How does a binder grip a surface that is both oily and charged? The largely helical site on L-2-amino-thiazoline-4-carboxylic acid hydrolase from Eubacteriales mixes aromatic rings and methionines, which favor burial, with charged and polar groups, which need partners once water is displaced.

The target sequence is: MKEYDPEKMISDSRFSVLFADSDKAMQEKVLSRIDRLVSDNRPYADDKNYGFLCNLFTSLAFVFSYEERGRTREESIAIVRNAMYDFVKPQINTMKKLSRLPVFVPFLKVYMPIKIRKTAGYGWNVELPQAPKNTFSMITHDCIFDQLFRKYGIPELTAVFCHIDDIIYDSLPGADFVYTQQIGNGGSCCDYSFVRK

The binder is a nanobody, and it starts as: EVQLVESGGGLVQPGGSLRLSCAASGFLFVFYAMSWVRQAPGKGLEWIGRINIFGITSNNPSLKSLVTISRDNSKNTLYLQMNSLRAEDTATYYCARTPDFGMSFEDHDPDYWGQGTTVTVSS

Predicted structure:
């Protein structure tokens, strides 16, 4: 079984800066909550989901720890959202440059099935539909972010995570990122396509 | 043919500094996150850190202040700067790659490893 160590999980998450900037008491609360979240969700804490759970459980741990210290749900979500979006901002220009390479969509078509097989564990249901040669498509029918954020009574975090995809991919000069549904915005799936321009 | 070739190892005195390089060829370097891993004699593998395609690093907390990982995509080269070296830093140092598109499906397991370069810290 993959080992789920709270300190390493934070280090592997989008929240390492927020954690480092937190006081000692907050750090201890967050570590303790991640440990409990892992323990309470053993089917999800499998050999594949590690990368997703680093972000999922750390976000929950911070929201609940801020609430325990007297912040509102809305304030707590905003802090977590802002930390994630600050982490993502430097990635936008590099992704734009990569999208201009002729091999961008072909690379996705070869590599994403392999990565999904390795990393989409318990709770995921991902379909890789047939697509034209200039298109990579994937449909996520069941998403562990949706499942676990609903379990803990904070479904609005799902939309915060789904919007990261929009931030990174919505303005690529070399490929169109298109979908008709997102689970975080009330859809029954995320039907993503990358279409080479 | 995929190749990762580490260099820059050797003998260094305690308190010294060393910069390791990893020359990559045979693949599209810009689409890969890169890692440094070490193995001391008779010990298991220890992760040093990782740098994604955007240049963002995630280092082992116990080594955070002692190491700096960087990459130069124009030279297809990964670097590890180590400072304040101690005898316990004696190890074989490997670079490794993991495909990375900045997508939510992150895989931290490398799919290819270099042969390693040996660092000995001894007075």
């Amino acid at each position: 079984m993959k080992e789920y160590d709270p300190e390493k999980m934070i280090s592997d998450s989008r929240f390492s800066v927020l954690f480092a900037d937190s006081d000692k008491a907050m750090q201890e609360k967050v570590l303790s909550r991640i440990d409990r979240l892992v323990s309470d969700n053993r089917p999800y804490a499998d050999d594949k989901n590690y990368g997703f759970l680093c972000n999922l459980f750390t976000s929950l741990a911070f929201v609940f720890s801020y609430e325990e210290r007297g912040r509102t749900r809305e304030e707590s979500i905003a802090i977590v959202r802002n930390a994630m979006y600050d982490f993502v901002k430097p990635q936008i220009n590099t992704m734009k440059k990569l999208s201009r390479l002729p091999v961008f969509v072909p690379f996705l078509k070869v590599y994403m099935p392999i990565k999904i097989r390795k990393t989409a564990g318990y709770g995921w249901n991902v379909e890789l539909p047939q697509a034209p040669k200039n298109t990579f498509s994937m449909i996520t029918h069941d998403c562990i972010f949706d499942q676990l954020f609903r379990k803990y009574g904070i479904p609005e975090l799902t939309a915060v995570f789904c919007h990261i995809d929009d931030i990174i991919y919505d303005s690529l000069p070399g490929a169109d990122f298109v979908y008709t549904q997102q689970i975080g915005n009330g859809g029954s799936c995320c039907d993503y396509s990358f279409v080479r321009k | 043919e995929v190749q990762l070739v580490e260099s820059g190892g050797g003998l260094v005195q305690p308190g010294g500094s060393l910069r390791l390089s990893c020359a990559a060829s045979g693949f599209l370097f810009v689409f890969y996150a890169m890692s440094w891993v070490r193995q001391a004699p008779g010990k298991g593998l220890e992760w040093i850190g990782r740098i994604n395609i955007f240049g963002i690093t995630s280092n082992n907390p116990s080594l955070k202040s002692l190491v700096t990982i960087s990459r130069d995509n124009s030279k297809n080269t990964l670097y590890l700067q180590m400072n304040s070296l101690r005898a316990e830093d004696t190890a074989t140092y490997y670079c490794a790659r993991t495909p990375d598109f900045g997508m939510s499906f992150e895989d931290h397991d490398p799919d290819y490893w270099g042969q390693g370069t040996t660092v000995t810290v001894s007075s």

All structures and changes in binding described here are computed, and none is measured. Numbering runs sequentially along each chain, without an antibody scheme. Every replacement is made in the best binder so far, called the template.

## Trial 1: position 53

What does asparagine in place of Ile53 do? Predicted binding is essentially unchanged, and the template stays. Both versions of this CDR2 residue only graze the target's Thr94 and Leu98, so there seems little to gain or lose.

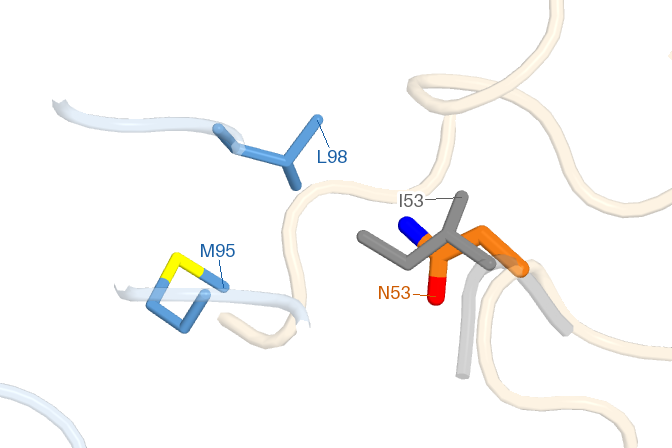
Asparagine (orange) in place of Ile53 (gray), with target Met95 and Leu98 (blue). Here and below, any dashes link polar atoms that lie close in one sampled model; the text goes by what most predictions agree on, which may be fewer bonds.

## Trial 2: position 53

And histidine in place of Ile53? The predicted effect is negative. The variant cannot be placed reliably on the target, and isoleucine's faint contacts do not explain why.

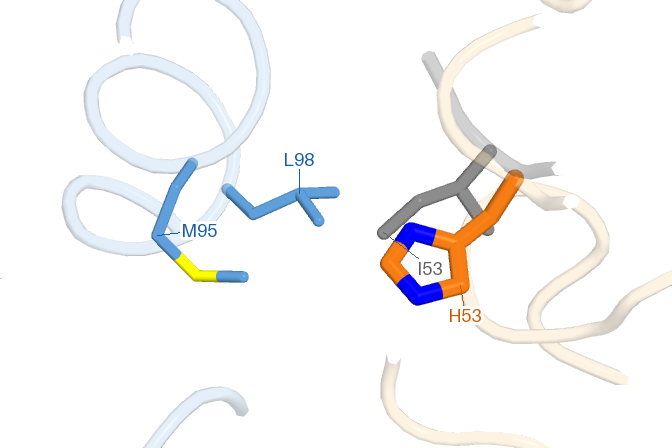
Histidine in place of Ile53, with target Met95 and Leu98.

## Trial 3: positions 28 and 111

What about serine in place of both Leu28 and Asp111? The pair is predicted to destabilize the complex. Leu28 in CDR1 only brushes target Val103, and Asp111 in CDR3 has no lasting target partner. The variant's pose is uncertain, and the cause remains open.

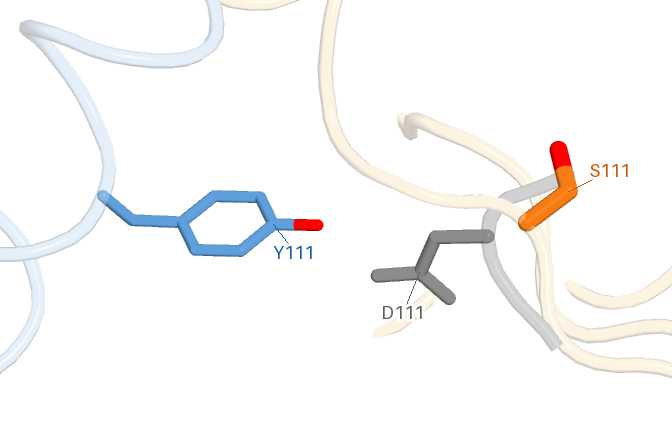
Serine in place of Asp111, overlaid on the template's pose, with target Tyr111.

## Trial 4: position 99

How does leucine in place of Pro99 fare? The predicted effect is neutral. This CDR3 proline rests against target Tyr111. Leucine keeps that contact and also reaches target Ile114, but the extra nonpolar contact brings no clear benefit, and proline stays.

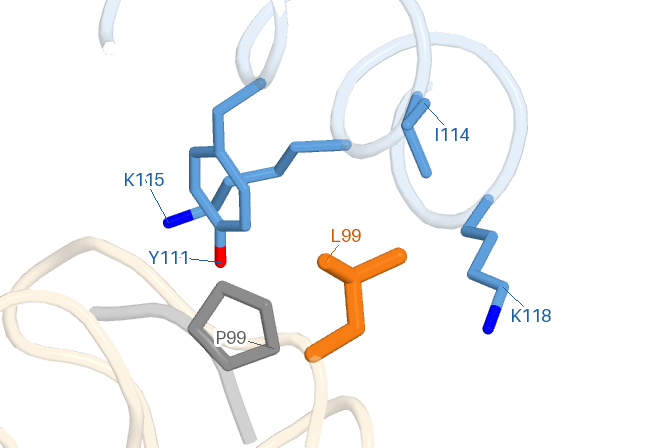
Leucine in place of Pro99, with target Tyr111, Ile114, Lys115 and Lys118.

## Trial 5: positions 53 and 58

What happens with leucine in place of Ile53 and glutamate in place of Ser58? Together they are predicted to destabilize the complex, and no dependable pose emerges. Ile53 makes little contact, while Ser58 hydrogen-bonds to target Ser11 and Asp12. A longer, negative side chain could repel that aspartate, although the two replacements cannot be judged separately.

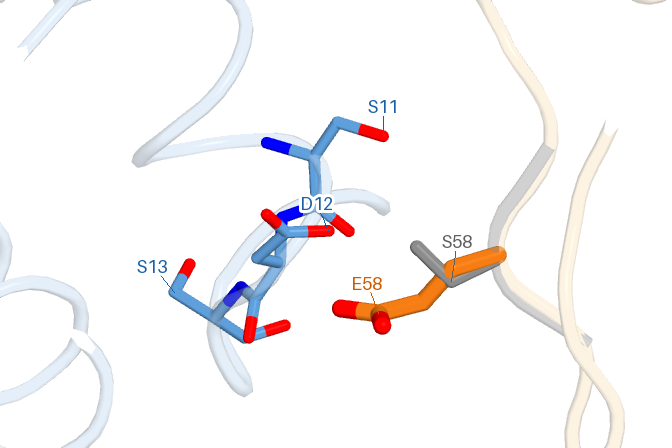
Glutamate in place of Ser58, overlaid on the template's pose, with target Ser11, Asp12 and Ser13.

## Trial 6: position 56

What comes of valine in place of Ile56? Predicted stability hardly moves, so isoleucine remains. One carbon shorter, valine still lies against target Phe87. Elsewhere, binder Tyr32 gains a hydrogen bond to target Tyr111, while binder His108 and Asp109 lose their respective contacts with target Asp12 and Lys2. These changes may roughly cancel.

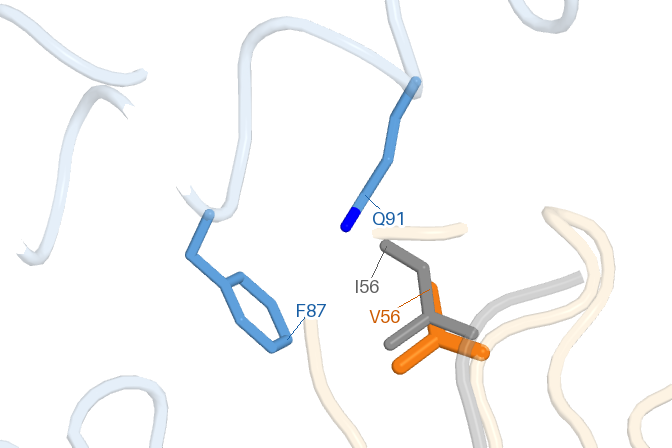
Valine in place of Ile56, with target Phe87 and Gln91.

## Trial 7: positions 107 and 109

How does CDR3 take tryptophan in place of both Asp107 and Asp109? The predicted effect is negative. Asp107 lies against target Lys115 and Thr119 and forms a salt bridge with Lys118, while Asp109 pairs with target Lys2. Bulky neutral rings cannot supply those charge pairs, a plausible explanation, though the variant's placement is unresolved.

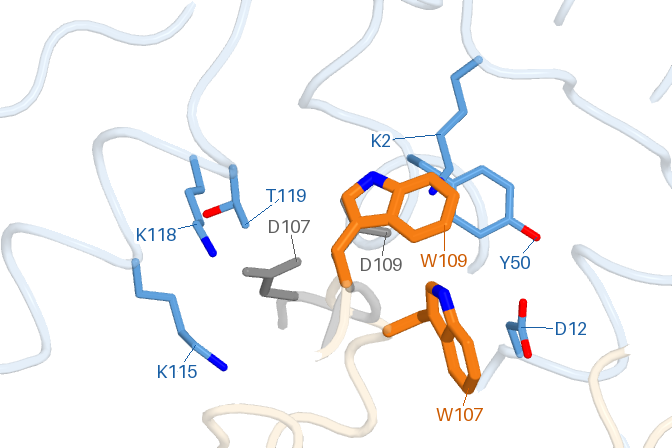
Tryptophan in place of Asp107 and Asp109, overlaid on the template's pose, with target Lys2, Lys115, Lys118 and Thr119.

## Trial 8: position 99

What would tyrosine in place of Pro99 do? It leaves predicted binding about level and is not kept. The ring extends the contact from target Tyr111 to Ile114, Lys115 and Lys118, and the pose shifts. Binder Glu106 gains a salt bridge to target Lys115, but hydrogen bonds from the binder's backbone to target Ser11 and Tyr169 disappear, perhaps offsetting the gains.

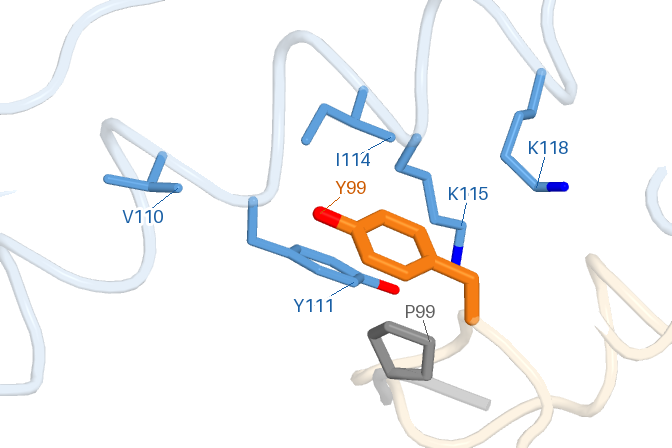
Tyrosine in place of Pro99, with target Tyr111, Ile114, Lys115 and Lys118.

## Trial 9: positions 54 and 104

What follows from alanine in place of Phe54 and arginine in place of Ser104? The pair is predicted to stabilize the complex greatly, and this variant becomes the template.

In CDR3, Ser104 offers a hydrogen bond to target Asp165. Arginine makes that a salt bridge, lies against target Met138 and Tyr192, and hydrogen-bonds to Thr140 and Tyr192. Its long chain and charged tip seem well matched to this mixed patch. In CDR2, alanine trades the ring's contacts with target Gln91, Thr94 and Met95 for one with Pro90, and binder Ile53 settles against target Thr94. Either replacement, or both, could account for the gain.

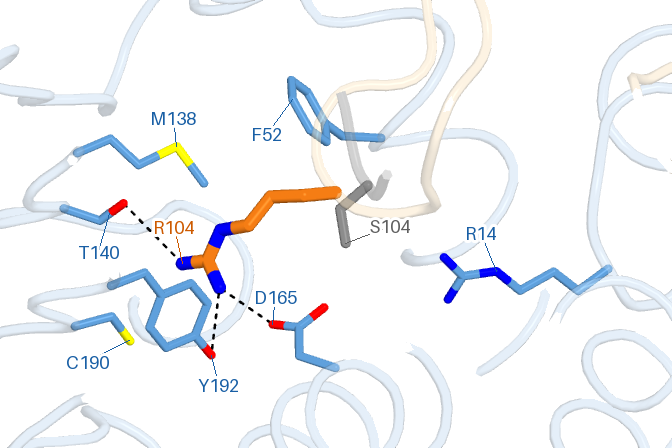
Arginine in place of Ser104, with target Met138, Thr140, Asp165 and Tyr192.

## Trial 10: positions 50 and 105

What about leucine in place of Arg50 with proline in place of Phe105? Here the predicted effect is negative. Arg50 in CDR2 forms a salt bridge with target Asp12. Phe105 in CDR3 nestles among target Phe52, Met112, Lys115, Ile116, Ala120, Val126 and Met138. Neither newcomer holds a steady contact, so the cost could lie in lost charge pairing, lost burial or both.

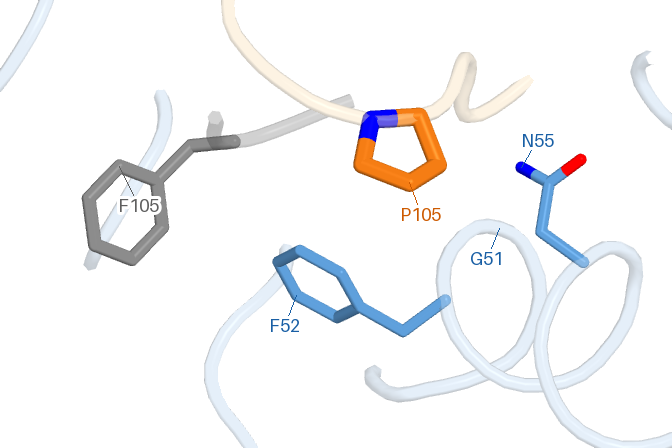
Proline in place of Phe105, the template overlaid on the new pose, with target Gly51, Phe52 and Asn55.

## Trial 11: positions 31 and 109

How do tyrosine in place of Phe31 and glutamine in place of Asp109 fare? They are predicted to destabilize the complex severely, leaving no trustworthy pose. Phe31 in CDR1 sits among target Leu98, Leu101, Val103, Phe104 and Phe107, where an added hydroxyl might be buried without a partner. Glutamine also lacks the charge that pairs with target Lys2. Either could contribute.

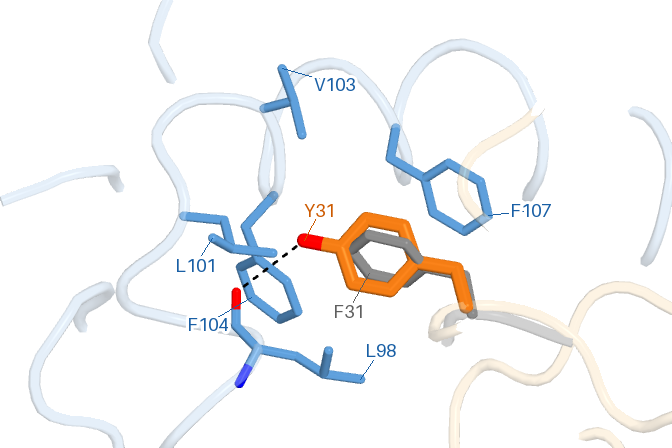
Tyrosine in place of Phe31, with target Leu98, Leu101, Val103, Phe104 and Phe107.

## Trial 12: position 53

What does asparagine in place of Ile53 do on the present template? The predicted effect is positive, and the replacement is carried forward. Asparagine keeps isoleucine's contact with target Thr94 and adds a hydrogen bond to target Gln91, as does binder Asn52. The same replacement is neutral in trial 1. Perhaps removing the neighboring Phe54 ring gives these amides access to Gln91.

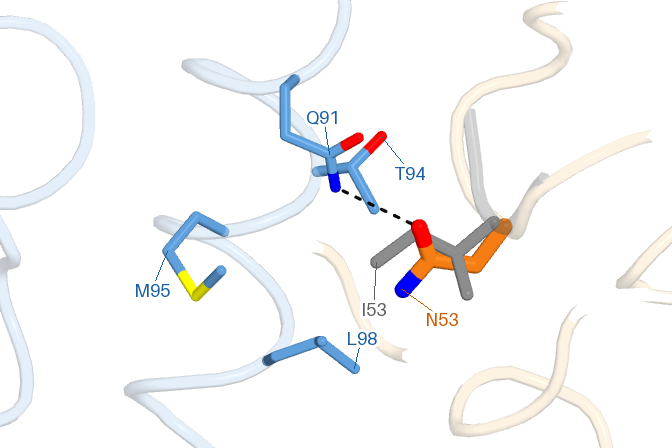
Asparagine in place of Ile53, with target Gln91, Thr94, Met95 and Leu98.

## Trial 13: position 52

And next door, tyrosine in place of Asn52? The predicted effect is strongly negative. Tyrosine leans on target Phe87, but binder positions 52 and 53 both lose their hydrogen bonds to target Gln91. Aromatic contact and gains elsewhere apparently cannot repay the loss of this small polar network.

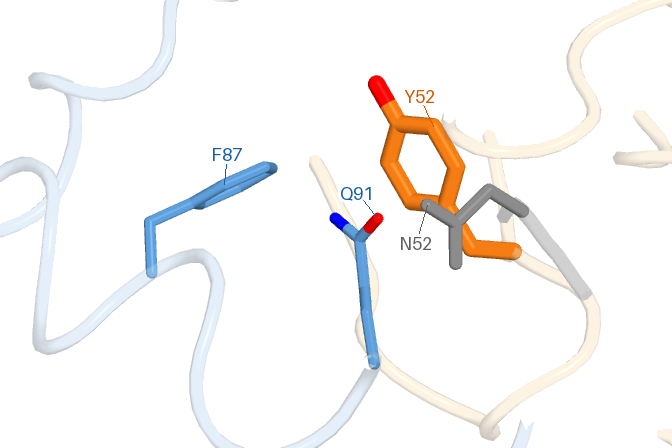
Tyrosine in place of Asn52, with target Phe87 and Gln91.

## Trial 14: position 99

How does leucine in place of Pro99 fare on this template? It is predicted to stabilize the complex and joins the template. The backbone hydrogen bond to target Lys115 survives, and the side chain adds packing against target Phe107, Tyr111 and Lys115. In the neutral trial 4, leucine meets Tyr111 and Ile114, which suggests that its value depends on how the loop is seated.

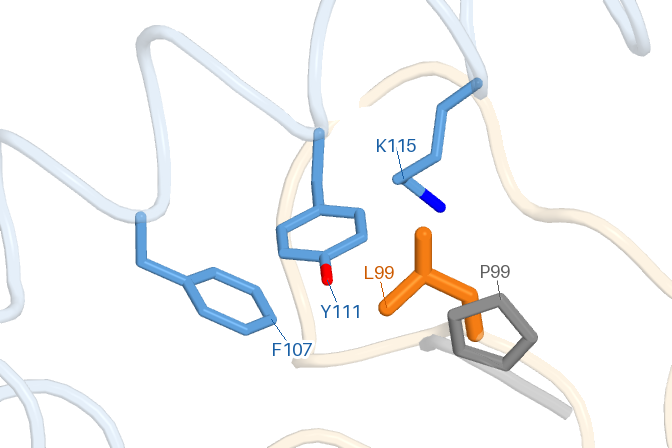
Leucine in place of Pro99, with target Phe107, Tyr111 and Lys115.

## Trial 15: position 105

What happens with serine in place of Phe105? It is predicted to destabilize the complex sharply. The ring fills a largely nonpolar pocket, whereas serine only skims target Gly51, Phe52 and Asn55. Binder Asn53 and Ala54 lose contacts too. This single replacement isolates position 105, where hydrophobic bulk appears to matter.

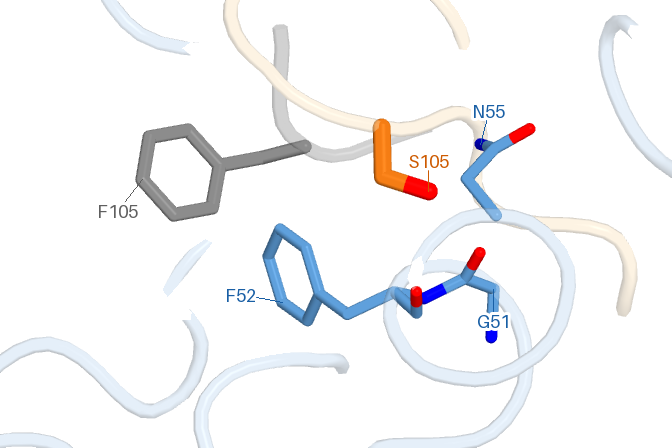
Serine in place of Phe105, the template overlaid on the new pose, with target Gly51, Phe52 and Asn55.

## Trial 16: position 102

What comes of lysine in place of Gly102? The predicted effect is large and negative. This CDR3 glycine lightly touches target Gln91, Met95, Ile168 and Tyr169. Lysine's backbone hydrogen-bonds to Tyr169, but binder Asn53 loses its hold on target Gln91 and Thr94, and binder Ala54 leaves target Pro90. The long, charged side chain may crowd this spot and disturb CDR2.

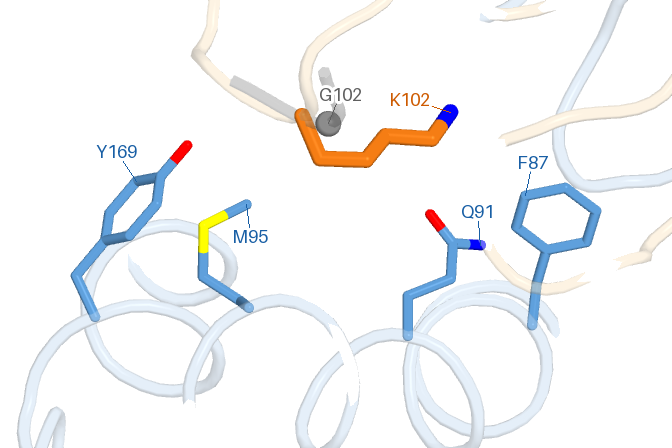
Lysine in place of Gly102, with target Phe87, Gln91, Met95 and Tyr169.

## What the target wants

The best design overall comes from trial 14. It carries Asn53, Ala54, Leu99 and Arg104, and its confidently modelled complex is predicted to be far more stable than the starting one.

Its sequence is: EVQLVESGGGLVQPGGSLRLSCAASGFLFVFYAMSWVRQAPGKGLEWIGRINNAGITSNNPSLKSLVTISRDNSKNTLYLQMNSLRAEDTATYYCARTLDFGMRFEDHDPDYWGQGTTVTVSS

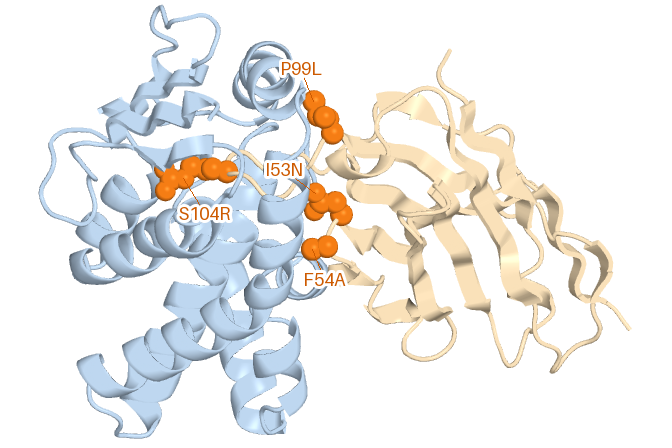
The final complex, target pale blue and binder pale orange, with side chains that differ from the start as orange spheres.

So what should a binder offer? The predictions favor nonpolar side chains on the oily patches, with Phe105 in its pocket and Phe31 and Leu99 against target Phe107. Binder Phe101 and Met103 extend this packing, though neither is varied here. In CDR2, they favor compact amides at 52 and 53 facing target Gln91, beside a small Ala54.

The favored design also matches charges. Binder Arg104, supported only jointly with Ala54, meets target Asp165, while binder Asp107 and Asp109 meet target Lys118 and Lys2.

The predictions argue against tyrosine at 52, lysine at 102 and serine at 105. Less certainly, because the evidence comes from pairs, they discourage a hydroxyl on Phe31, an acid at 58 and removal of the aspartates at 107 and 109.